The target is an SH3 domain-containing protein from Sphingobacterium: MTLIDKYKTLLNAAEDLIIEDLQFMERNRVLIIRGVAPNAEAKNKLWDIYSQIDPNFISGEVLLDIDVLPAVKGCKARLFMEDPVLLVHKGPGVELPTIGKIKKGEIVTVVSRANVYWWLVRTDNIEGYCYAENIEQV

The starting design is an 86-residue minibinder: MKFFFESEEERREYYRIAIKNIVEIFVRKHDGKLSDKEKEELGEYLYTNFEKASPEKMIEAYNVFRQSIKDGKPPSKVIEILRRLR

Predicted starting complex, target first:
């Protein structure tokens, strides 16, 4: 059994949590896992899963190197795209209902990062999820 | 830790990750048992060793943390040992 097989649940969770720049390699009998989590909760979830496989962290088999994106709570952001409006969704997914829109030039408050792709934003009128690549911090 | 590395750069990067990882493990194992001051000292230690430590110092620090995890040493004793390594 390889270390990749043994720690498959941990690697799957890292993919499911959309860890940015996820890289892993097995070298010298150590599985090195690196990436960037959208928030501390995602990082903690990975560490919890790791502790379920190696409860006392005594195996020496894993180097789990997950950084957390800087907190963006309360920062200001605006539309960063060619289109005149940015759709706001009820949840963090393009398939989830559109509940409003943000116009070019409108400044919004970032409430949190749901993941690397979706930020929860707020205006005077609406709070919902926008695709992170279509907005920029100001 | 006795691994073959293809370059000095690869060796330094590995120990940098290893130190960061083992300190994370130490903090998580002792959650609720570390004072705010002890957490600050560990943070300062990471910063200092992360940027400027020789590979020999990194290996020494790593072994202190790894042995303390195996032996179940109180965090206060581990921090005392680390103060002497600075």
């Amino acid at each position: 059994m390889t270390l990749i097989d043994k720690y498959k649940t941990l690697l799957n969770a890292a993919e499911d949590l959309i860890i940015e720049d996820l890289q892993f390699m097995e070298r010298n009998r150590v599985l090195i896992i690196r990436g960037v989590a959208p928030n501390a909760e995602a990082k903690n979830k990975l560490w919890d899963i790791y502790s379920q496989i190696d409860p006392n962290f005594i195996s020496g088999e894993v180097l789990l190197d997950i950084d957390v994106l800087p907190a963006v709570k309360g920062c200001k952001a605006r539309l960063f795209m060619e289109d005149p409006v940015l759709l706001v969704h009820k949840g963090p997914g393009v398939e989830l209902p559109t509940i409003g829109k943000i116009k070019k030039g409108e400044i919004v408050t970032v409430v949190s990062r749901a993941n690397v792709y979706w930020w929860l934003v707020r205006t005077d009128n609406i709070e919902g999820y926008c695709y992170a690549e279509n907005i920029e911090q100001v | 830790m006795k691994f073959f590395f293809e370059s000095e750069e690869e060796r330094r990067e590995y120990y940098r990750i290893a130190i960061k990882n083992i300190v994370e493990i130490f903090v998580r194992k002792h959650d609720g048992k570390l004072s705010d001051k002890e957490k600050e000292e560990l943070g300062e230690y990471l910063y200092t060793n992360f940027e400027k430590a020789s590979p020999e110092k990194m290996i020494e620090a790593y072994n202190v943390f790894r042995q303390s995890i195996k032996d179940g040493k109180p965090p206060s004793k581990v921090i005392e040992i680390l103060r002497r390594l600075r």

The binder's first helix lies across a hydrophobic patch formed by target I32, W47, F57 and L63, bordered by the charged target residues R27, R34, K43, D65 and D67. All structures and binding effects here are computed, and none is measured.

## Positions 21, 25 and 53

Is N21T+I25A+A53G a downgrade from the starting design? No, it is a predicted upgrade, and it carries forward. On the first helix, T21 trades a hydrogen bond to the target's L64 backbone for packing along target L63, L64 and D65. The smaller A25 still reaches target W47 and F57, perhaps letting the helix sit closer. Loop position 53 has no stable contact.

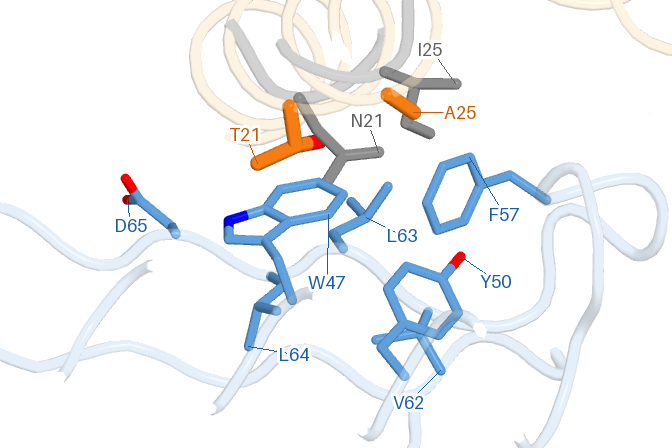
N21T+I25A near target W47, F57 and L63–D65, with old side chains gray, new ones orange and target residues blue. The close-ups each come from a single predicted structure, whose polar contacts are dashed; the discussion ignores those that don't recur across predictions.

## Positions 3, 13 and 66

Does F3L+E13D+R66Q help, hurt or do nothing? It hurts predicted binding. L3 keeps target N28 but loses V30, and D13, probably too short, loses the salt bridge to target R34. On the third helix, Q66 only grazes the target loop where arginine hydrogen-bonded to the I58 and S59 backbone.

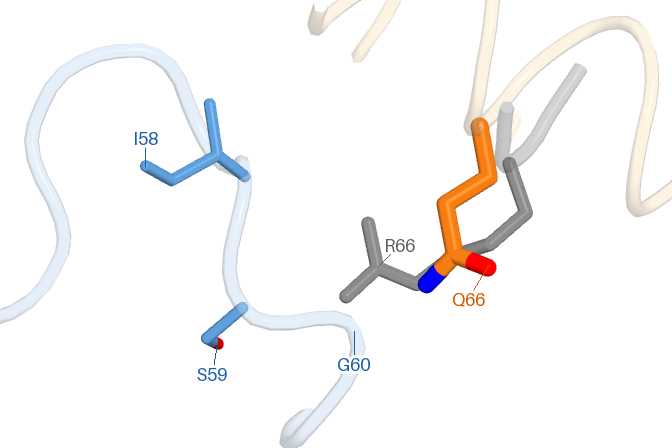
R66Q beside target I58, S59 and G60.

## Positions 17, 29 and 66

Could you tell whether I17K+K29M+R66Q improves affinity? No, predicted affinity drops sharply. I17 lay against target R34, L63 and D65. Lysine loses L63 and puts a positive charge near R34, a likely repulsion, and binder E13's salt bridge disappears. M29 moves from target F57 to N56, while Q66 makes no lasting contact.

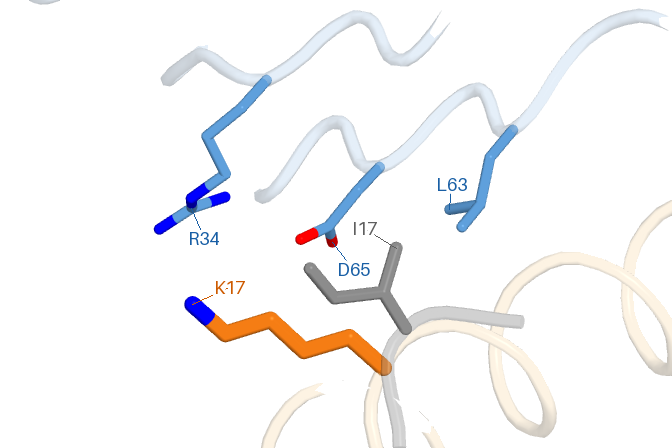
I17K among target R34, L63 and D65.

## Positions 31, 68 and 82

Would you keep D31P+S68G+L82A or drop it? Drop it; modelled binding suffers. None of these positions holds the target before or after, yet the pose shifts and binder F4 loses its backbone hydrogen bond to target R27. Glycine and alanine may loosen the binder's third and fourth helices.

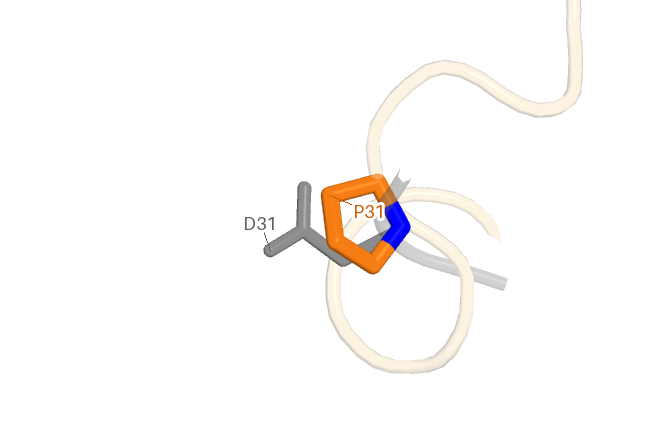
D31P, with no target residue close enough to draw.

## Positions 13, 17 and 25

Should E13L+I17T+A25R count as a step down from the best design so far? Yes, a large predicted one, with no reliable binding pose. Leucine cannot form E13's salt bridge, threonine offers target L63 less hydrophobic surface, and arginine may crowd target W47 and F57.

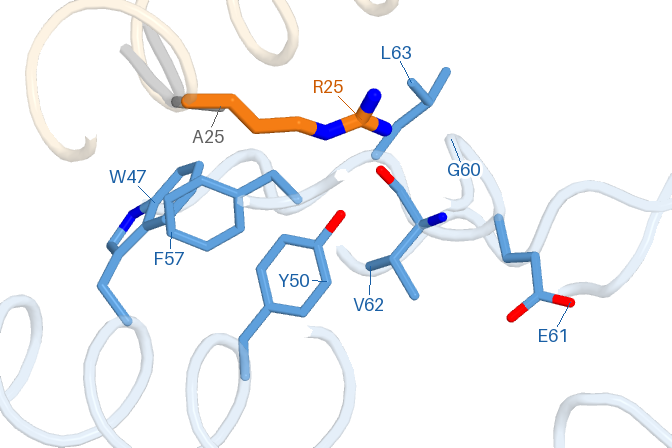
A25R placed on the earlier pose, near target W47, Y50 and F57.

## Positions 13 and 69

How would you rate E13V+I69V? It is predicted to hurt. Uncharged V13 merely brushes target R34, where glutamate formed a salt bridge. On the third helix, V69 loses a faint contact with target I58, and binder R66 loses its bond to target S59.

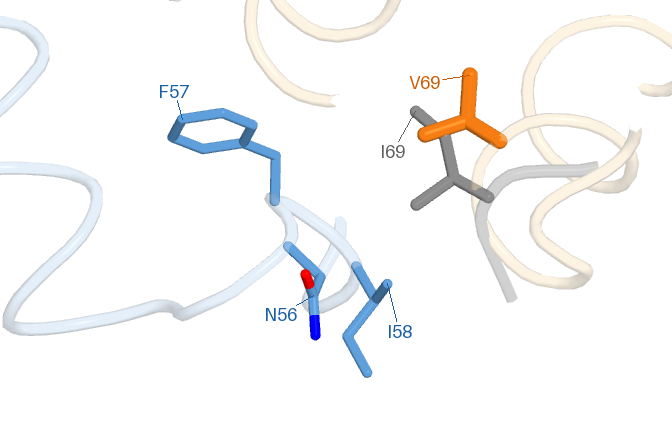
I69V beside target N56, F57 and I58.

## Positions 3, 25 and 66

Does F3Q+A25E+R66I raise affinity? No, computed affinity falls steeply, and the mutant cannot be placed with confidence. Glutamate would push a charge against target W47 and F57. The mutant also gives up the ring that covered target V30 and the arginine that bonded to the target's I58 loop.

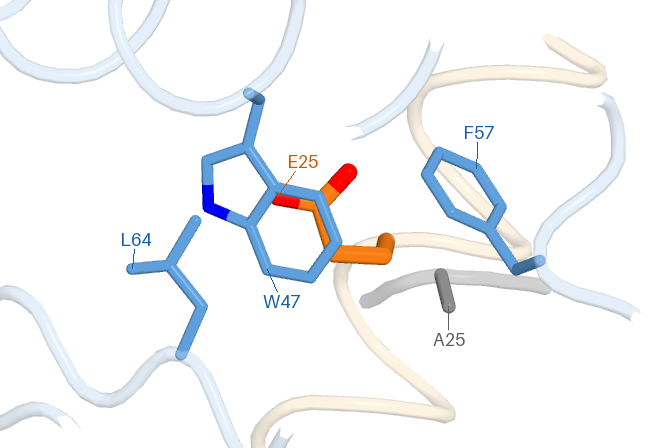
A25E placed on the earlier pose, near target W47, F57 and L64.

## Positions 14 and 28

Is Y14V+R28S worth keeping? No; predicted binding suffers badly, and no trustworthy pose emerges. Y14 covered target I32 and L63, while R28 lay on target W47 and hydrogen-bonded to N44. Both replacements are probably too short to do those jobs.

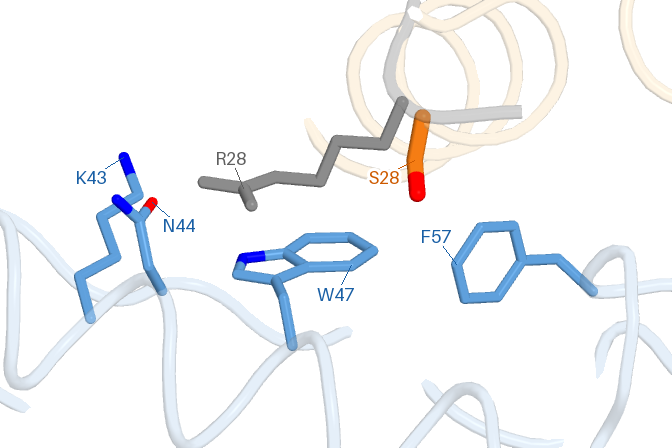
R28S placed on the earlier pose, near target K43, N44 and W47.

## Positions 3, 18 and 28

Is F3W+A18E+R28K a downgrade? Yes, a severe one in the prediction, leaving the pose uncertain. A18 fitted against target L63, an unlikely home for a charge. Lysine keeps R28's charge but lacks its flat hydrogen-bonding tip, and tryptophan adds bulk where F3 met target N28 and V30.

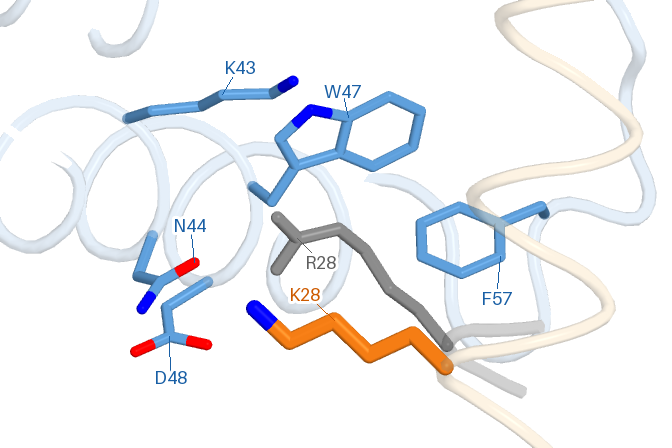
R28K placed on the earlier pose, near target K43, N44 and W47.

## Positions 13, 14 and 18

Does E13P+Y14M+A18S help or hurt? It hurts greatly, by prediction. Proline removes the salt bridge to target R34 and may distort the helix. M14 keeps target I32 but loses L63, which polar S18 hardly reaches. Binder F3 and F4 also lose their hold.

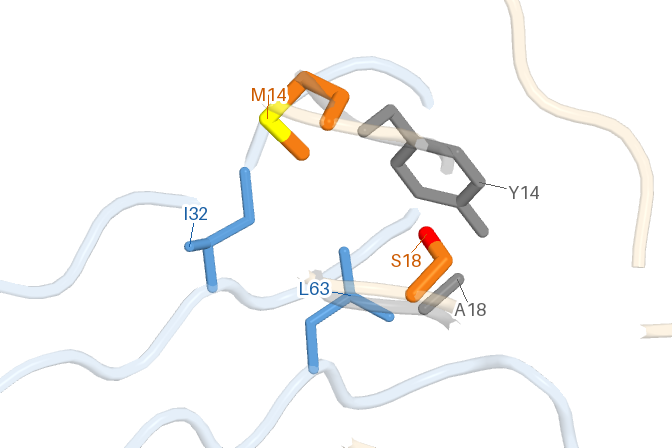
Y14M+A18S beside target I32 and L63.

## Positions 6, 18 and 28

Would E6K+A18V+R28I tighten binding? No, binding is predicted to be far weaker, without a dependable pose. K6 reverses a loop charge that skimmed target R27, valine may crowd target L63, and isoleucine cannot replace R28's hydrogen bond to target N44.

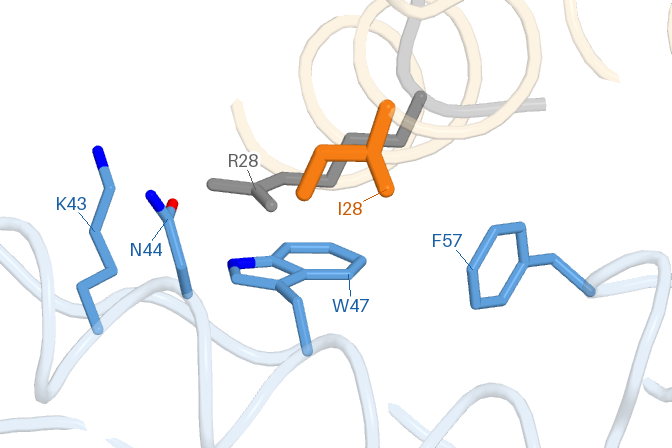
R28I near target K43, N44, W47 and F57.

## Positions 3 and 66

Would you keep F3N+R66T? Drop it; computed binding weakens. N3 lets go of target N28 and V30, T66 lets go of the target's I58 and S59 backbone, and the pose shifts. These smaller side chains seem unable to reach the site's edges.

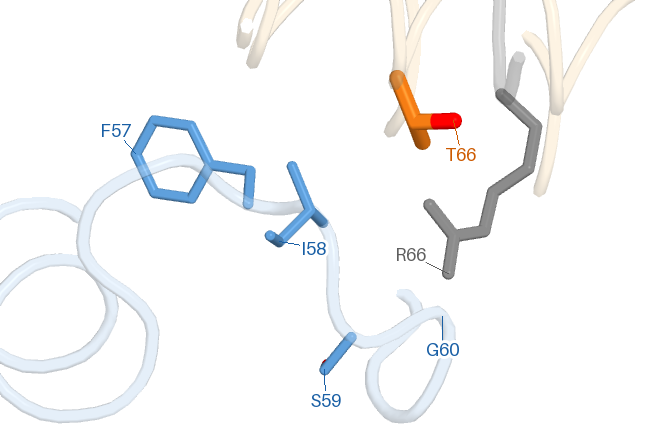
R66T beside target F57–G60.

## Positions 10 and 25

Is E10M+A25V a step backward? Yes, according to the prediction. Methionine gives up the salt bridge to target R27. V25 still meets target W47 and F57, but the pose moves and binder T21 stops packing on target L64 and D65, possibly because of the added bulk.

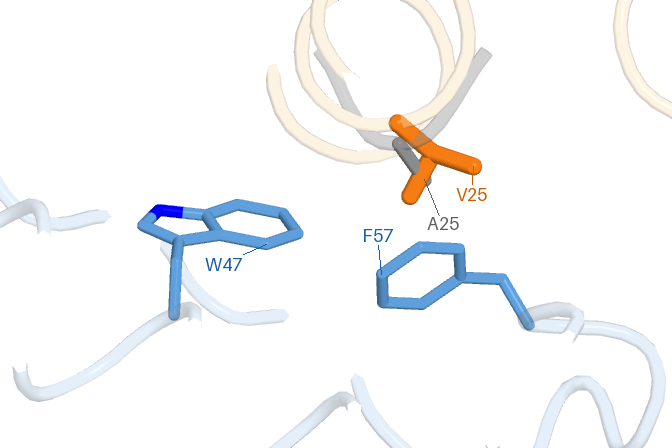
A25V against target W47 and F57.

## Positions 21 and 25

What is your verdict on T21N+A25I? It hurts modelled binding. N21 regains its hydrogen bond to target L64 but packs only on L63, while I25 meets the same rings as alanine. This mutant restores both starting residues and keeps G53, so it shows that T21 and A25 are favored as a pair.

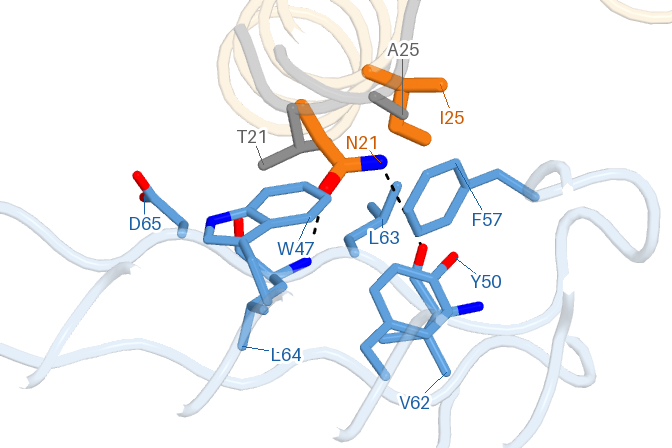
T21N+A25I near target W47, F57 and L63–D65.

## Positions 10, 18 and 28

Does E10W+A18N+R28Y improve affinity? No, predicted affinity drops. Y28 lies on target W47 and F57 and hydrogen-bonds to D48 and S51, though it loses N44. However, W10 exchanges the salt bridge to target R27 for packing, and N18 sets a polar group against target L63. Those costs may outweigh anything tyrosine adds.

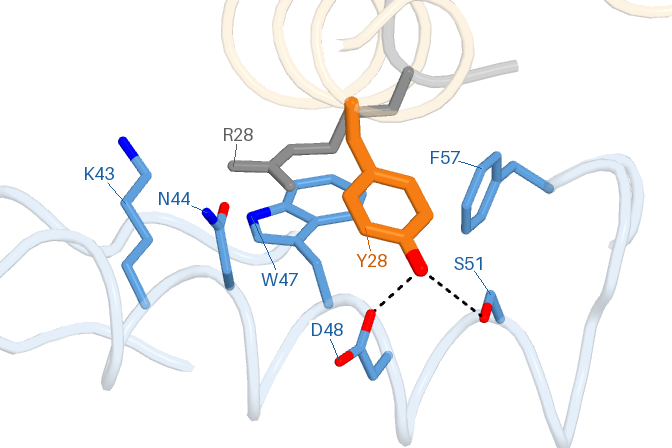
R28Y among target W47, D48, S51 and F57.

## Positions 14 and 20

Should Y14F+K20A stay or go? It goes; predicted binding suffers. F14 retains target I32 and L63 and adds V30, so the ring still seems to fit. The likelier cost is A20, which abandons lysine's salt bridges to target D65 and D67.

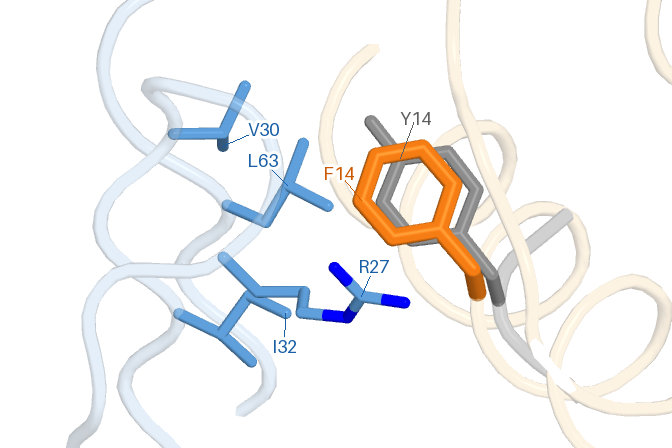
Y14F among target R27, V30, I32 and L63.

## Positions 40 and 69

Is E40M+I69L a downgrade? No, it is a computed upgrade and becomes the best design so far. On the second helix, E40 had no stable contact, whereas methionine packs on target Y131 in a shifted pose. L69, like isoleucine, only skims target N56–I58. The new hydrophobic contact plausibly outweighs the loss of binder F4's backbone bond.

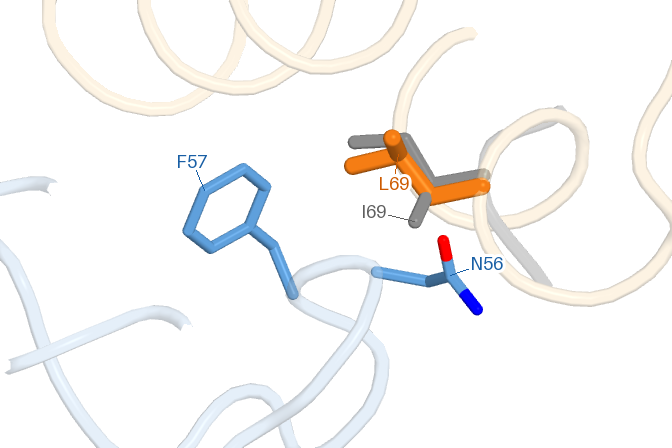
I69L beside target N56 and F57.

## Positions 31, 45 and 46

Does D31K+Y45F+L46G help, hurt or change nothing? It helps predicted binding and is kept. Loop residue 31, previously out of contact, now forms a salt bridge with target E82. On the second helix, position 45 remains away from the target, and G46 gives up leucine's packing on target Y117. Losing that bulk may let the binder settle differently: its E44 bonds to the target's V94 backbone, its R86 pairs with target E95, and its F4 regains target R27.

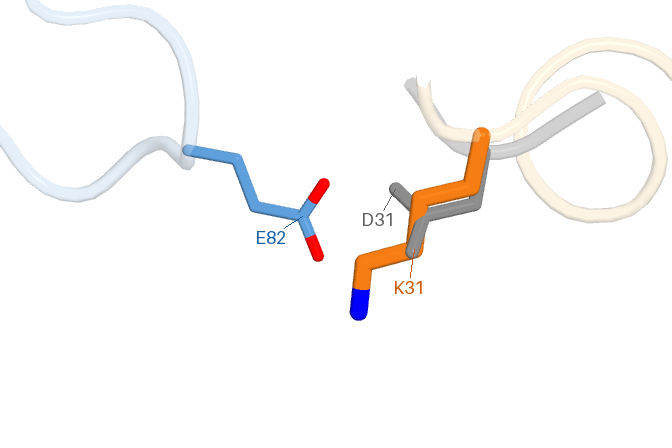
D31K beside target E82.

## What this target wants

The best design overall carries N21T+I25A+D31K+E40M+Y45F+L46G+A53G+I69L and is predicted to bind far better than the start: MKFFFESEEERREYYRIAIKTIVEAFVRKHKGKLSDKEKMELGEFGYTNFEKGSPEKMIEAYNVFRQSLKDGKPPSKVIEILRRLR

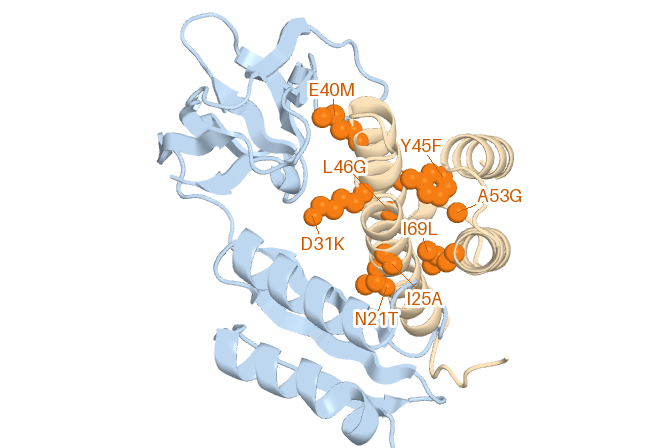
The final complex, with the target pale blue, the binder pale orange and the changed side chains as orange spheres.

Since changes came in groups, single-position preferences are inferences. The predictions favor a first helix that fits the hydrophobic patch closely: an aromatic ring at 14, isoleucine at 17 and alanine at 18 around target L63, then threonine at 21 and alanine at 25, the latter against target W47 and F57. Around that core they favor complementary charges, with binder E10 and E13 facing target R27 and R34, and binder K20 facing target D65 and D67.

At the edges, they favor keeping binder F3 on target V30, R28 on target N44 and W47, and R66 at the target's I58 backbone. The final design also extends the interface, with binder K31 at target E82, M40 and E44 at target V94, and Y47 on target Y117 and Y131.

They disfavor charge or extra bulk at 17, 18 and 25, broken salt bridges, shortened edge contacts and proline within the first helix.